The binder covers a mostly helical surface of a TetR-family transcriptional regulator from Variovorax sp. YR216. A stretch of small hydrophobic side chains leads past a cluster of aromatic rings to a nonpolar patch bordered by charged residues, most of them acidic.

The target sequence is: MSEVARVAGMSVGQIYRYFPSKDAIVLAIVNDIVERRIARMASHPDSPATPERLSSRAVEWDARHREDAILMFEISAEATRNPEIAQMVRQADQRSQLEARRKMMRRFPDLTEAQAAARCEAIAVLIEGTVARRMTQLQAPREEMLALYEKVIAAINGA

The starting binder has two helices joined by a long loop: MSEEELLEEFFRQARRIILRHMLRFPSWADPDGLDFDRMNPEEQAGYRELERQYNALAERFRRMA

Structure prediction before any mutation:
Amino acid sequence: MSEVARVAGMSVGQIYRYFPSKDAIVLAIVNDIVERRIARMASHPDSPATPERLSSRAVEWDARHREDAILMFEISAEATRNPEIAQMVRQADQRSQLEARRKMMRRFPDLTEAQAAARCEAIAVLIEGTVARRMTQLQAPREEMLALYEKVIAAINGA
Amino acid sequence: MSEEELLEEFFRQARRIILRHMLRFPSWADPDGLDFDRMNPEEQAGYRELERQYNALAERFRRMA
């Protein structure tokens, strides 16, 4: 019997012992989301937050991205009252932002680290805000949002 | 998909299901807190929903194995 078949044959009570605490589960999930985010940055070296990508997020989600966003909202809410989870979220963001700053400085070699950090923070706000808005229905035409995202991203990147 | 990749994906999805229920019922974060007979009716309904979601996941992965 394969290991997958054996493990998937466990009851929920049995599988629970693979997850010794809420904090351990949260850490594993946060690390997985961040690692996948960093991997996506690596696979798109020139345009990590294009107007087209943001517009796609404004209009539709795929199932995996929706679940990640929902989990991160739930974890973030817990973080407001759990210092250990707050630290996990902070450390995960530091990892993600470090990679984002490295990409920003490669693309714009004349930036100081402070300037790159500010751009990456602004881009993160735009991405995270766009994702948060999909917890409710889109109330604006896609084309109008695309035009504005183009202007905002160009301004962030020094246009 | 390799057996290792299937196992990693199973645990990834199982963690997500389990965490969402732990966030609803803080007493479930304690390993000794999953005792159906000690749960109130709201917790029992939540545990049955957890079982349903987990069993559906487990069945999918057993078929893939």

All the structures and outcomes here are computational predictions, untested in the lab. Each step makes one or more replacements in the parent sequence, the best binder up to that point, and is compared with it.

## Step 1: F10→T

Binder F10, on the first helix, rests against target V7, A8 and I15. What happens with F10→T?

Result: Predicted affinity decreases sharply, and the binder can no longer be placed reliably on the target. Threonine is small and partly polar, so it probably leaves uncovered a greasy patch that the ring fills.

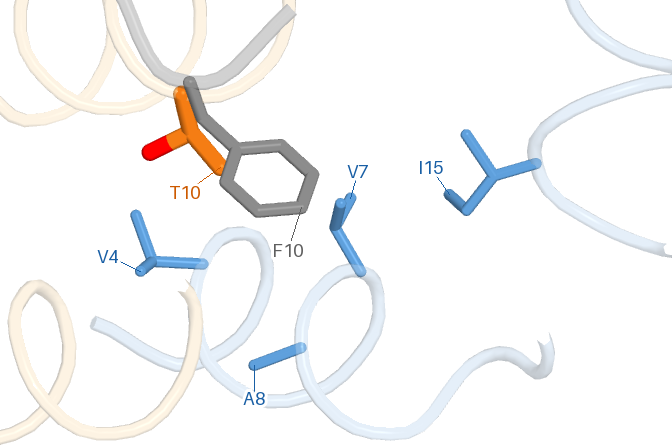
F10→T near target V4, V7, A8 and I15, with the old side chain in gray, the new one in orange and target residues in blue. Throughout, dashed lines are the polar contacts of just the one model drawn; a bond that most other predictions lack is treated as absent in the text.

## Step 2: R62→I

Near the end of the second helix, binder R62 lies against target A8 and hydrogen-bonds to its backbone. How does R62→I compare?

Result: The modelled interaction is about the same, and the parent stays. Isoleucine keeps the contact with A8 but cannot form the hydrogen bond, which suggests that bond is dispensable.

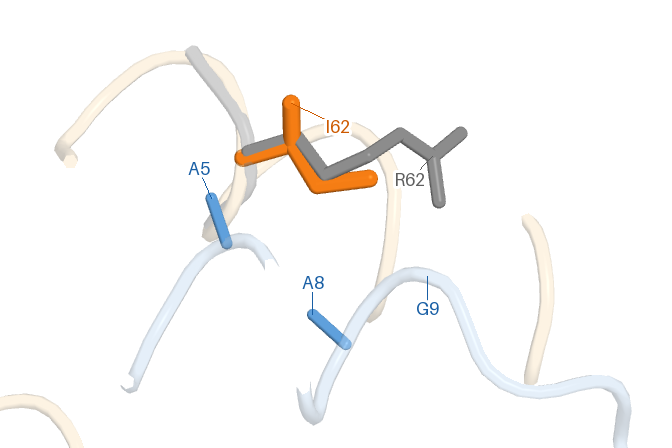
R62→I beside target A5, A8 and G9.

## Step 3: L23→F

Binder L23, late in the first helix, touches target E74 and E78. What does L23→F do?

Result: Predicted affinity hardly moves, so the parent is retained. The ring reaches target K22 and I75 as well as both glutamates, but this wider contact brings no evident gain.

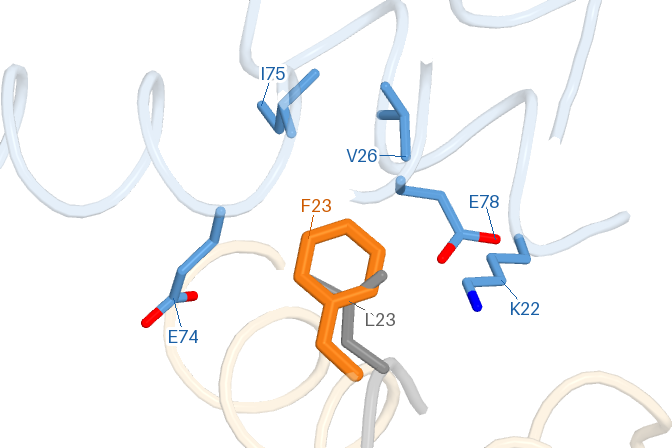
L23→F among target K22, V26, E74, I75 and E78.

## Step 4: E3→D and A58→S

Binder E3, early in the first helix, touches target S2 and hydrogen-bonds to the backbone of target E3. On the second helix, A58 meets target A8. What comes of E3→D with A58→S?

Result: The pair is expected to make little difference and is not kept. The shorter D3 only grazes target S2 and V4. S58 forms a hydrogen bond to the backbone of target A8 while binder R62 loses its own, so gains and losses may cancel.

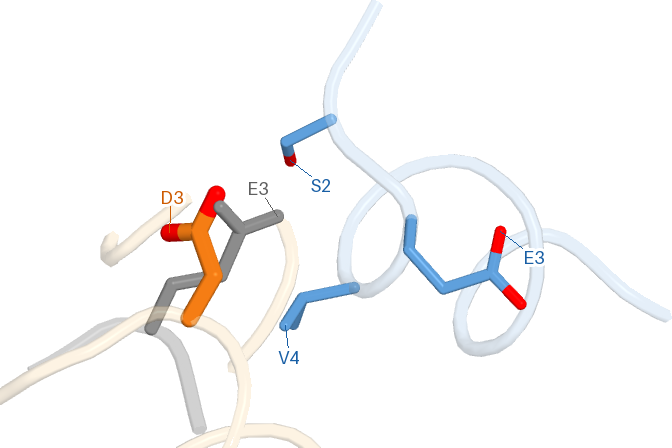
E3→D next to target S2, E3 and V4.

## Step 5: L7→R and I18→E

On the first helix, binder L7 contacts target E3, V4 and V7, and binder I18 contacts target F19. How do L7→R and I18→E fare?

Result: The variant is a poorer predicted binder. R7 gains a salt bridge to target E3 and a hydrogen bond to Y18, but leaves V4 and sits near the like-charged R6. E18 lies against target I15, Y16 and F19, where shielding a charge from water may be costly. Either replacement could be responsible.

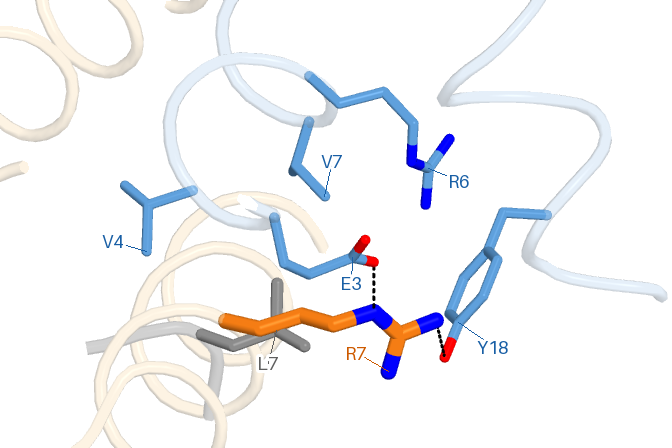
L7→R with target E3, V4, R6, V7 and Y18.

## Step 6: E3→D and L23→F

The binder still has E3 at target S2 and E3, and L23 at target E74 and E78. What if E3→D and L23→F are combined?

Result: The modelled interaction gets stronger, and both replacements enter the parent sequence. F23 again adds target K22 and I75, while D3 just brushes S2. Binder D32, in the loop, gains a salt bridge to target R17, and binder R20 loses one to target E74. Neither replacement brought a gain in its earlier step, so the benefit may depend on the combination.

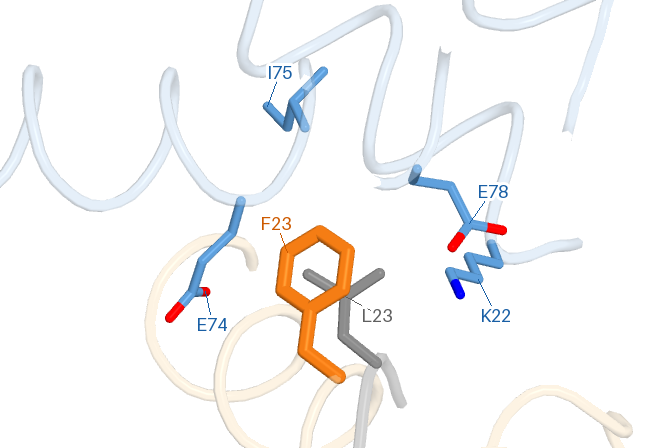
L23→F against target K22, E74, I75 and E78.

## Step 7: R12→G

Midway along the first helix, binder R12 forms a salt bridge with target D32 and lies close to target R36. What is the effect of R12→G?

Result: Predicted affinity increases, and G12 is carried forward. Glycine has no lasting contact with the target and usually suits helices poorly. Relieving repulsion from R36 may outweigh the lost salt bridge, especially as binder R16 also pairs with target D32.

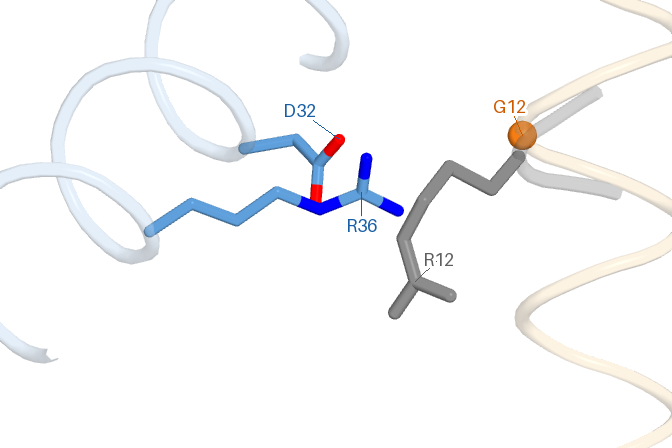
R12→G across from target D32 and R36.

## Step 8: Y54→M and R62→E

Binder Y54, on the second helix, covers target M10, S11, V12 and I15 and hydrogen-bonds to the M10 backbone. Binder R62 bonds to the backbone of target A8. What follows from Y54→M with R62→E?

Result: Together they are expected to hurt. M54 keeps only V12 and I15, E62 still touches A8, and both hydrogen bonds disappear. Since isoleucine is tolerated at 62, the missing tyrosine is the likelier cause, though the new negative charge could contribute.

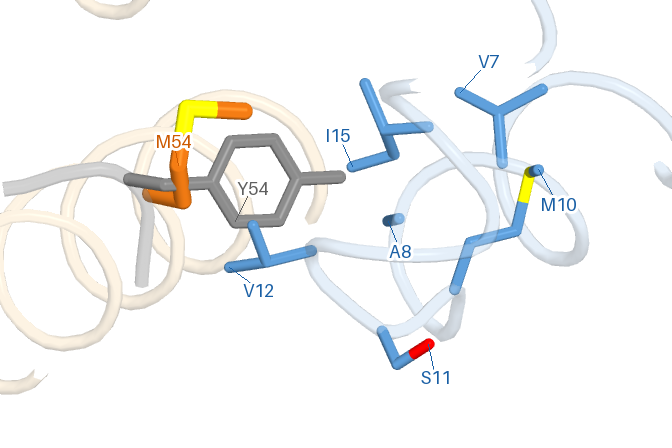
Y54→M over target V7, A8, M10, S11, V12 and I15.

## Step 9: R62→I

Binder R62 retains its contact and hydrogen bond with target A8. How does R62→I behave in the current parent?

Result: Once more, predicted affinity is essentially level, and arginine stays. I62 touches A8 without the bond, further evidence that a nonpolar contact may suffice here.

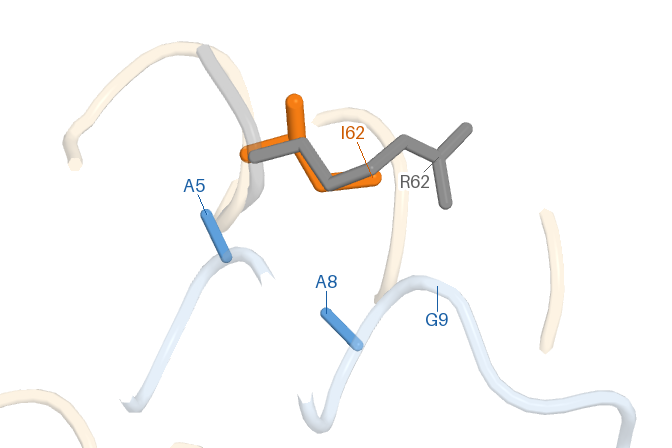
R62→I near target A5, A8 and G9.

## Step 10: L34→Y

Binder L34 sits in the loop, leaning on target Y16. What does L34→Y change?

Result: The modelled interaction gets much weaker. Y34 still meets Y16, so the contacts do not explain the drop. Perhaps the larger, more polar side chain disturbs the shape of the loop.

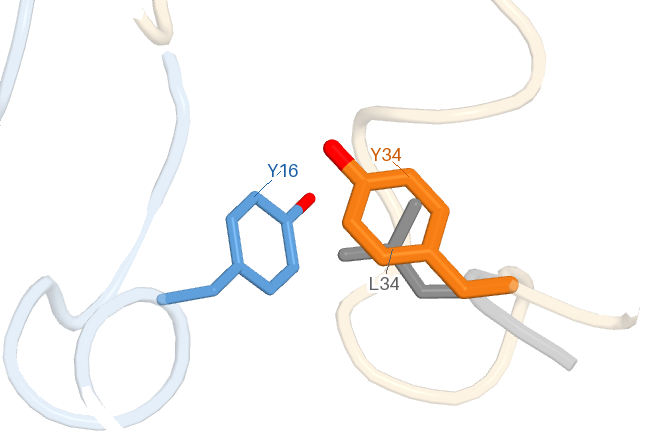
L34→Y beside target Y16.

## Step 11: F23→R

In the parent, binder F23 lies against target K22, E74 and I75. How does F23→R fare there?

Result: This is a far poorer predicted binder. R23 makes a salt bridge with E74 but abandons K22 and I75, and binder L19 loses I75 too. Binder R16 also ends up near the like-charged target R64. An exposed ion pair seems a poor trade for the nonpolar cover given by leucine or phenylalanine.

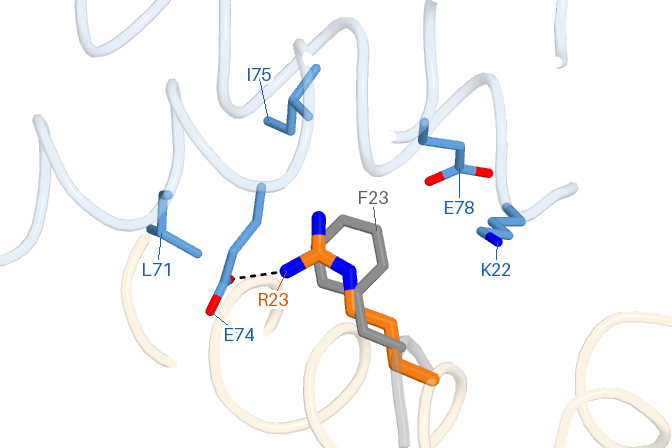
F23→R among target K22, L71, E74, I75 and E78.

## Step 12: F23→R and L34→I

Binder F23 contacts target K22, E74 and I75, while binder L34 contacts target Y16. What happens when F23→R is joined by L34→I?

Result: Predicted affinity decreases steeply. R23 now bridges to both E74 and E78, yet it and binder L19 again lose I75. I34 stays on Y16. F23→R causes a large loss by itself, so little can be learned about isoleucine at 34.

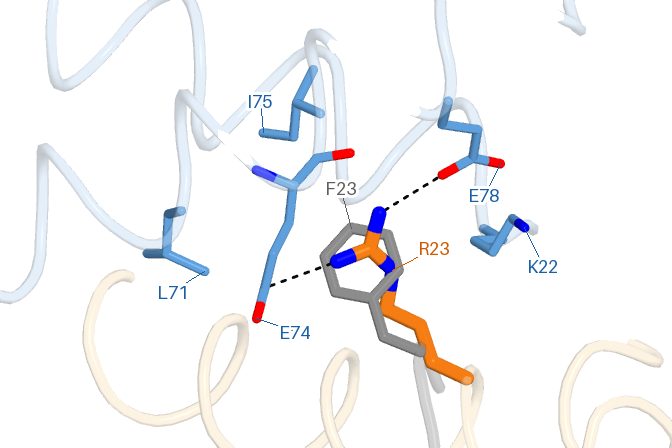
F23→R facing target K22, L71, E74, I75 and E78.

## Step 13: F11→L

On the first helix, binder F11 nestles among target V7, I15, Y18 and F19. What does F11→L bring?

Result: The replacement is expected to help and joins the parent sequence. L11 touches only Y18 and F19, but binder A14 now reaches target F19, and binder D3 hydrogen-bonds to target S2 and the E3 backbone. Binder F23 loses target K22, and binder W28 loses a backbone hydrogen bond with target Y16. The smaller side chain may let the helix settle more comfortably.

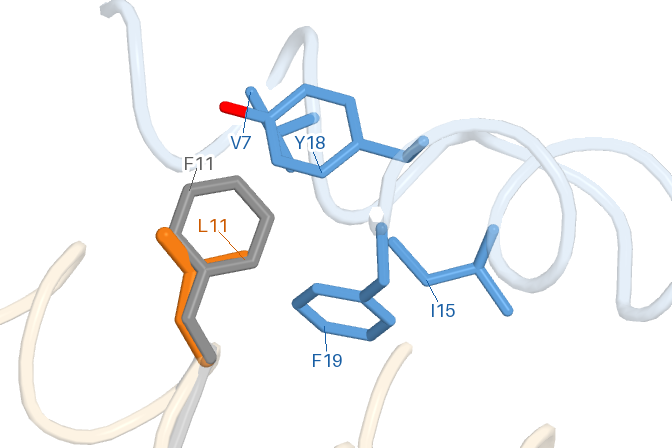
F11→L within reach of target V7, I15, Y18 and F19.

## Step 14: Y54→M and F61→Y

Binder Y54 spans target M10, S11, V12 and I15, and F61, farther along the second helix, touches target V4. What is the outcome of Y54→M with F61→Y?

Result: The modelled interaction weakens greatly. M54 again gives up S11 and M10, hydrogen bond included, while Y61 stays on V4. Binder E9 also loses a salt bridge with target R36. Both variants carrying M54 lose ground, which points toward a role for the tyrosine, though neither isolates it.

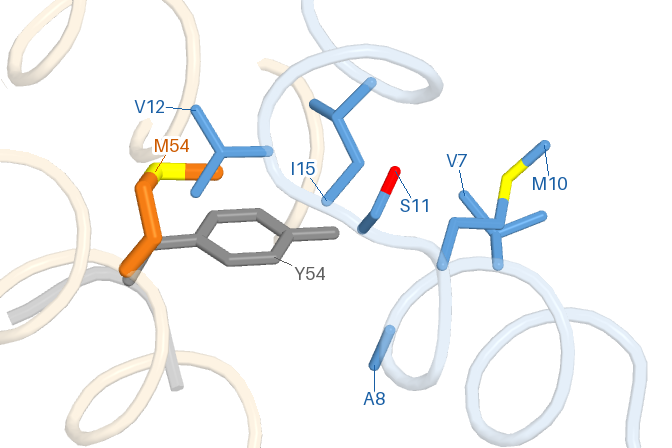
Y54→M with target V7, A8, M10, S11, V12 and I15.

## Step 15: R16→L

From the first helix, binder R16 lies along target I29 and L71 and forms salt bridges with target D32 and D68. How does R16→L compare?

Result: Predicted affinity falls a long way. Leucine keeps only L71, and the bridge from binder E9 to target R36 also goes. Arginine probably fits because its carbon chain covers nonpolar surface while its charged tip reaches the aspartates.

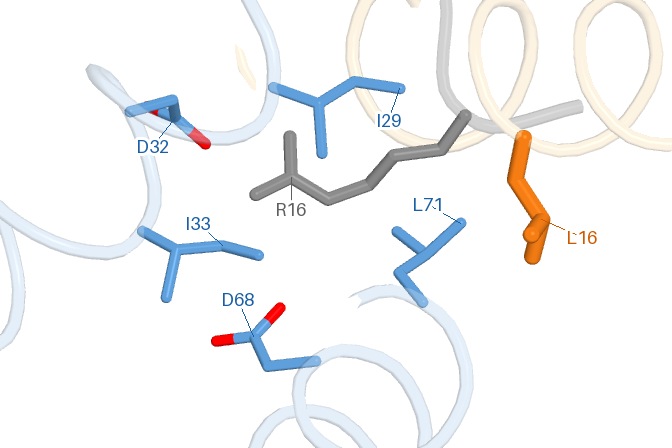
R16→L amid target I29, D32, I33, D68 and L71.

## Step 16: I18→V

Binder I18 now touches target Y16 and F19. What does I18→V do?

Result: The modelled interaction is much as before, and I18 stays. Valine, one carbon smaller, keeps Y16 and loses F19, so that contact appears to contribute little at this position.

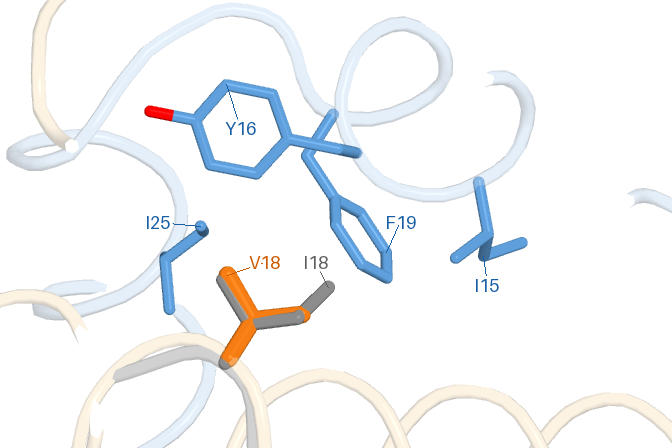
I18→V near target I15, Y16, F19 and I25.

## Step 17: A14→D and A29→P

Binder A14, on the first helix, touches target F19, and binder A29, in the loop, touches target K22. What comes of A14→D with A29→P?

Result: The pair is expected to hurt badly, and no trustworthy arrangement of the complex emerges. Aspartate may force a charge against the F19 ring, or proline may bend the loop out of shape. Their effects cannot be separated.

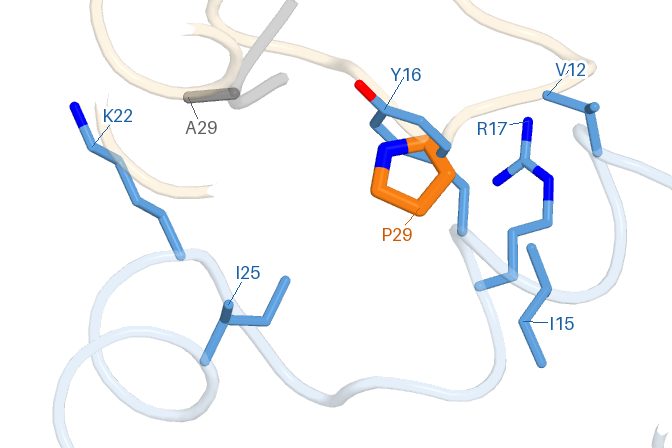
A29→P, with the variant overlaid on the parent's pose, near target V12, I15, Y16, R17, K22 and I25.

## Step 18: R15→F and W28→M

On the first helix, binder R15 stretches across target F19, I25, A28 and I29. In the loop, W28 only skims target Y16. How do R15→F and W28→M fare?

Result: The variant is a much poorer predicted binder. F15 has the same partners as arginine, and M28 makes a backbone hydrogen bond with Y16. However, binder L11 loses target Y18, and binder A14 and I18 lose target F19. A rigid ring might displace the helix, or the loop might need tryptophan for support.

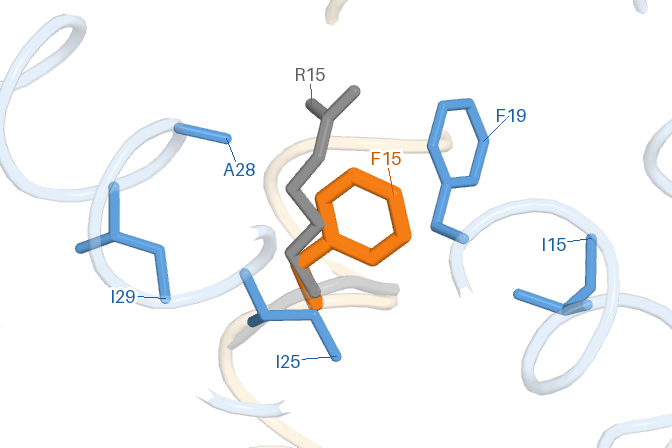
R15→F against target I15, F19, I25, A28 and I29.

## Step 19: F10→L and L34→G

Binder F10 rests on target V7 and A8, and binder L34 on target Y16. What happens with F10→L and L34→G?

Result: The modelled interaction gets far weaker. L10 keeps V7 and A8, but G34 no longer holds on to the target. Binder D3 loses its hydrogen bonds, and binder E9 its salt bridge. Reduced bulk at 10, a looser loop or both could be the cause.

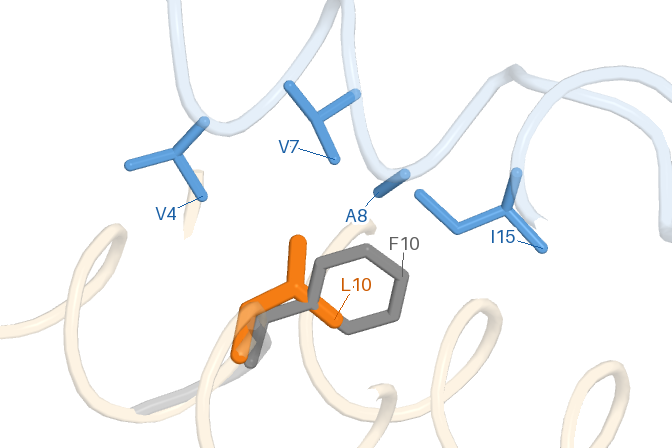
F10→L beside target V4, V7, A8 and I15.

## The resulting design

The best design overall carries E3→D, F11→L, R12→G and L23→F: MSDEELLEEFLGQARRIILRHMFRFPSWADPDGLDFDRMNPEEQAGYRELERQYNALAERFRRMA

It is a far better predicted binder than the starting sequence, and its interface is modelled with confidence.

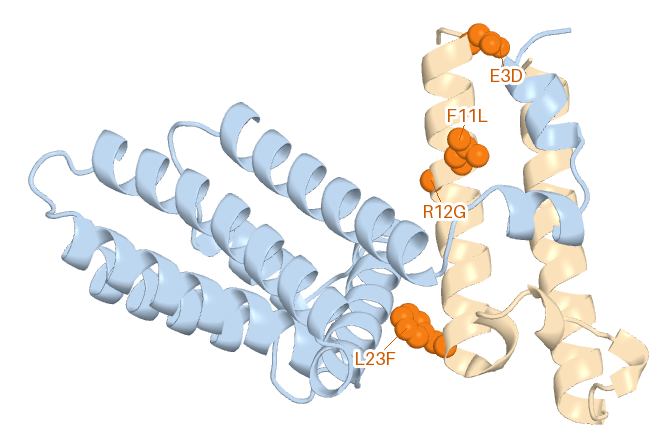
The whole final complex, with the target in pale blue, the binder in pale orange and side chains that differ from the start as orange spheres.

## What this target wants

The predictions favor a hydrophobic face on the binder's first helix, with phenylalanine at 10 over target V7 and A8, and leucine over phenylalanine at 11, against target Y18 and F19. Binder L19 and a nonpolar residue at 23 cover target I75; arginine at 23 fares badly despite its salt bridges.

Charge is favored in specific places. Arginine at binder position 16 serves target D32 and D68, whereas position 12, near target R36, does better as glycine than as arginine.

In the loop, the predictions favor leucine over tyrosine at 34, against target Y16. Evidence from paired replacements, which is less certain, supports keeping binder A14, R15 and Y54, the last with its hydrogen bond to the target M10 backbone. Positions 18 and 62 tolerate valine and isoleucine respectively.

Overall, the predictions favor well-fitted nonpolar contacts, and argue against trading them for salt bridges or placing charges against the target's aromatic cluster.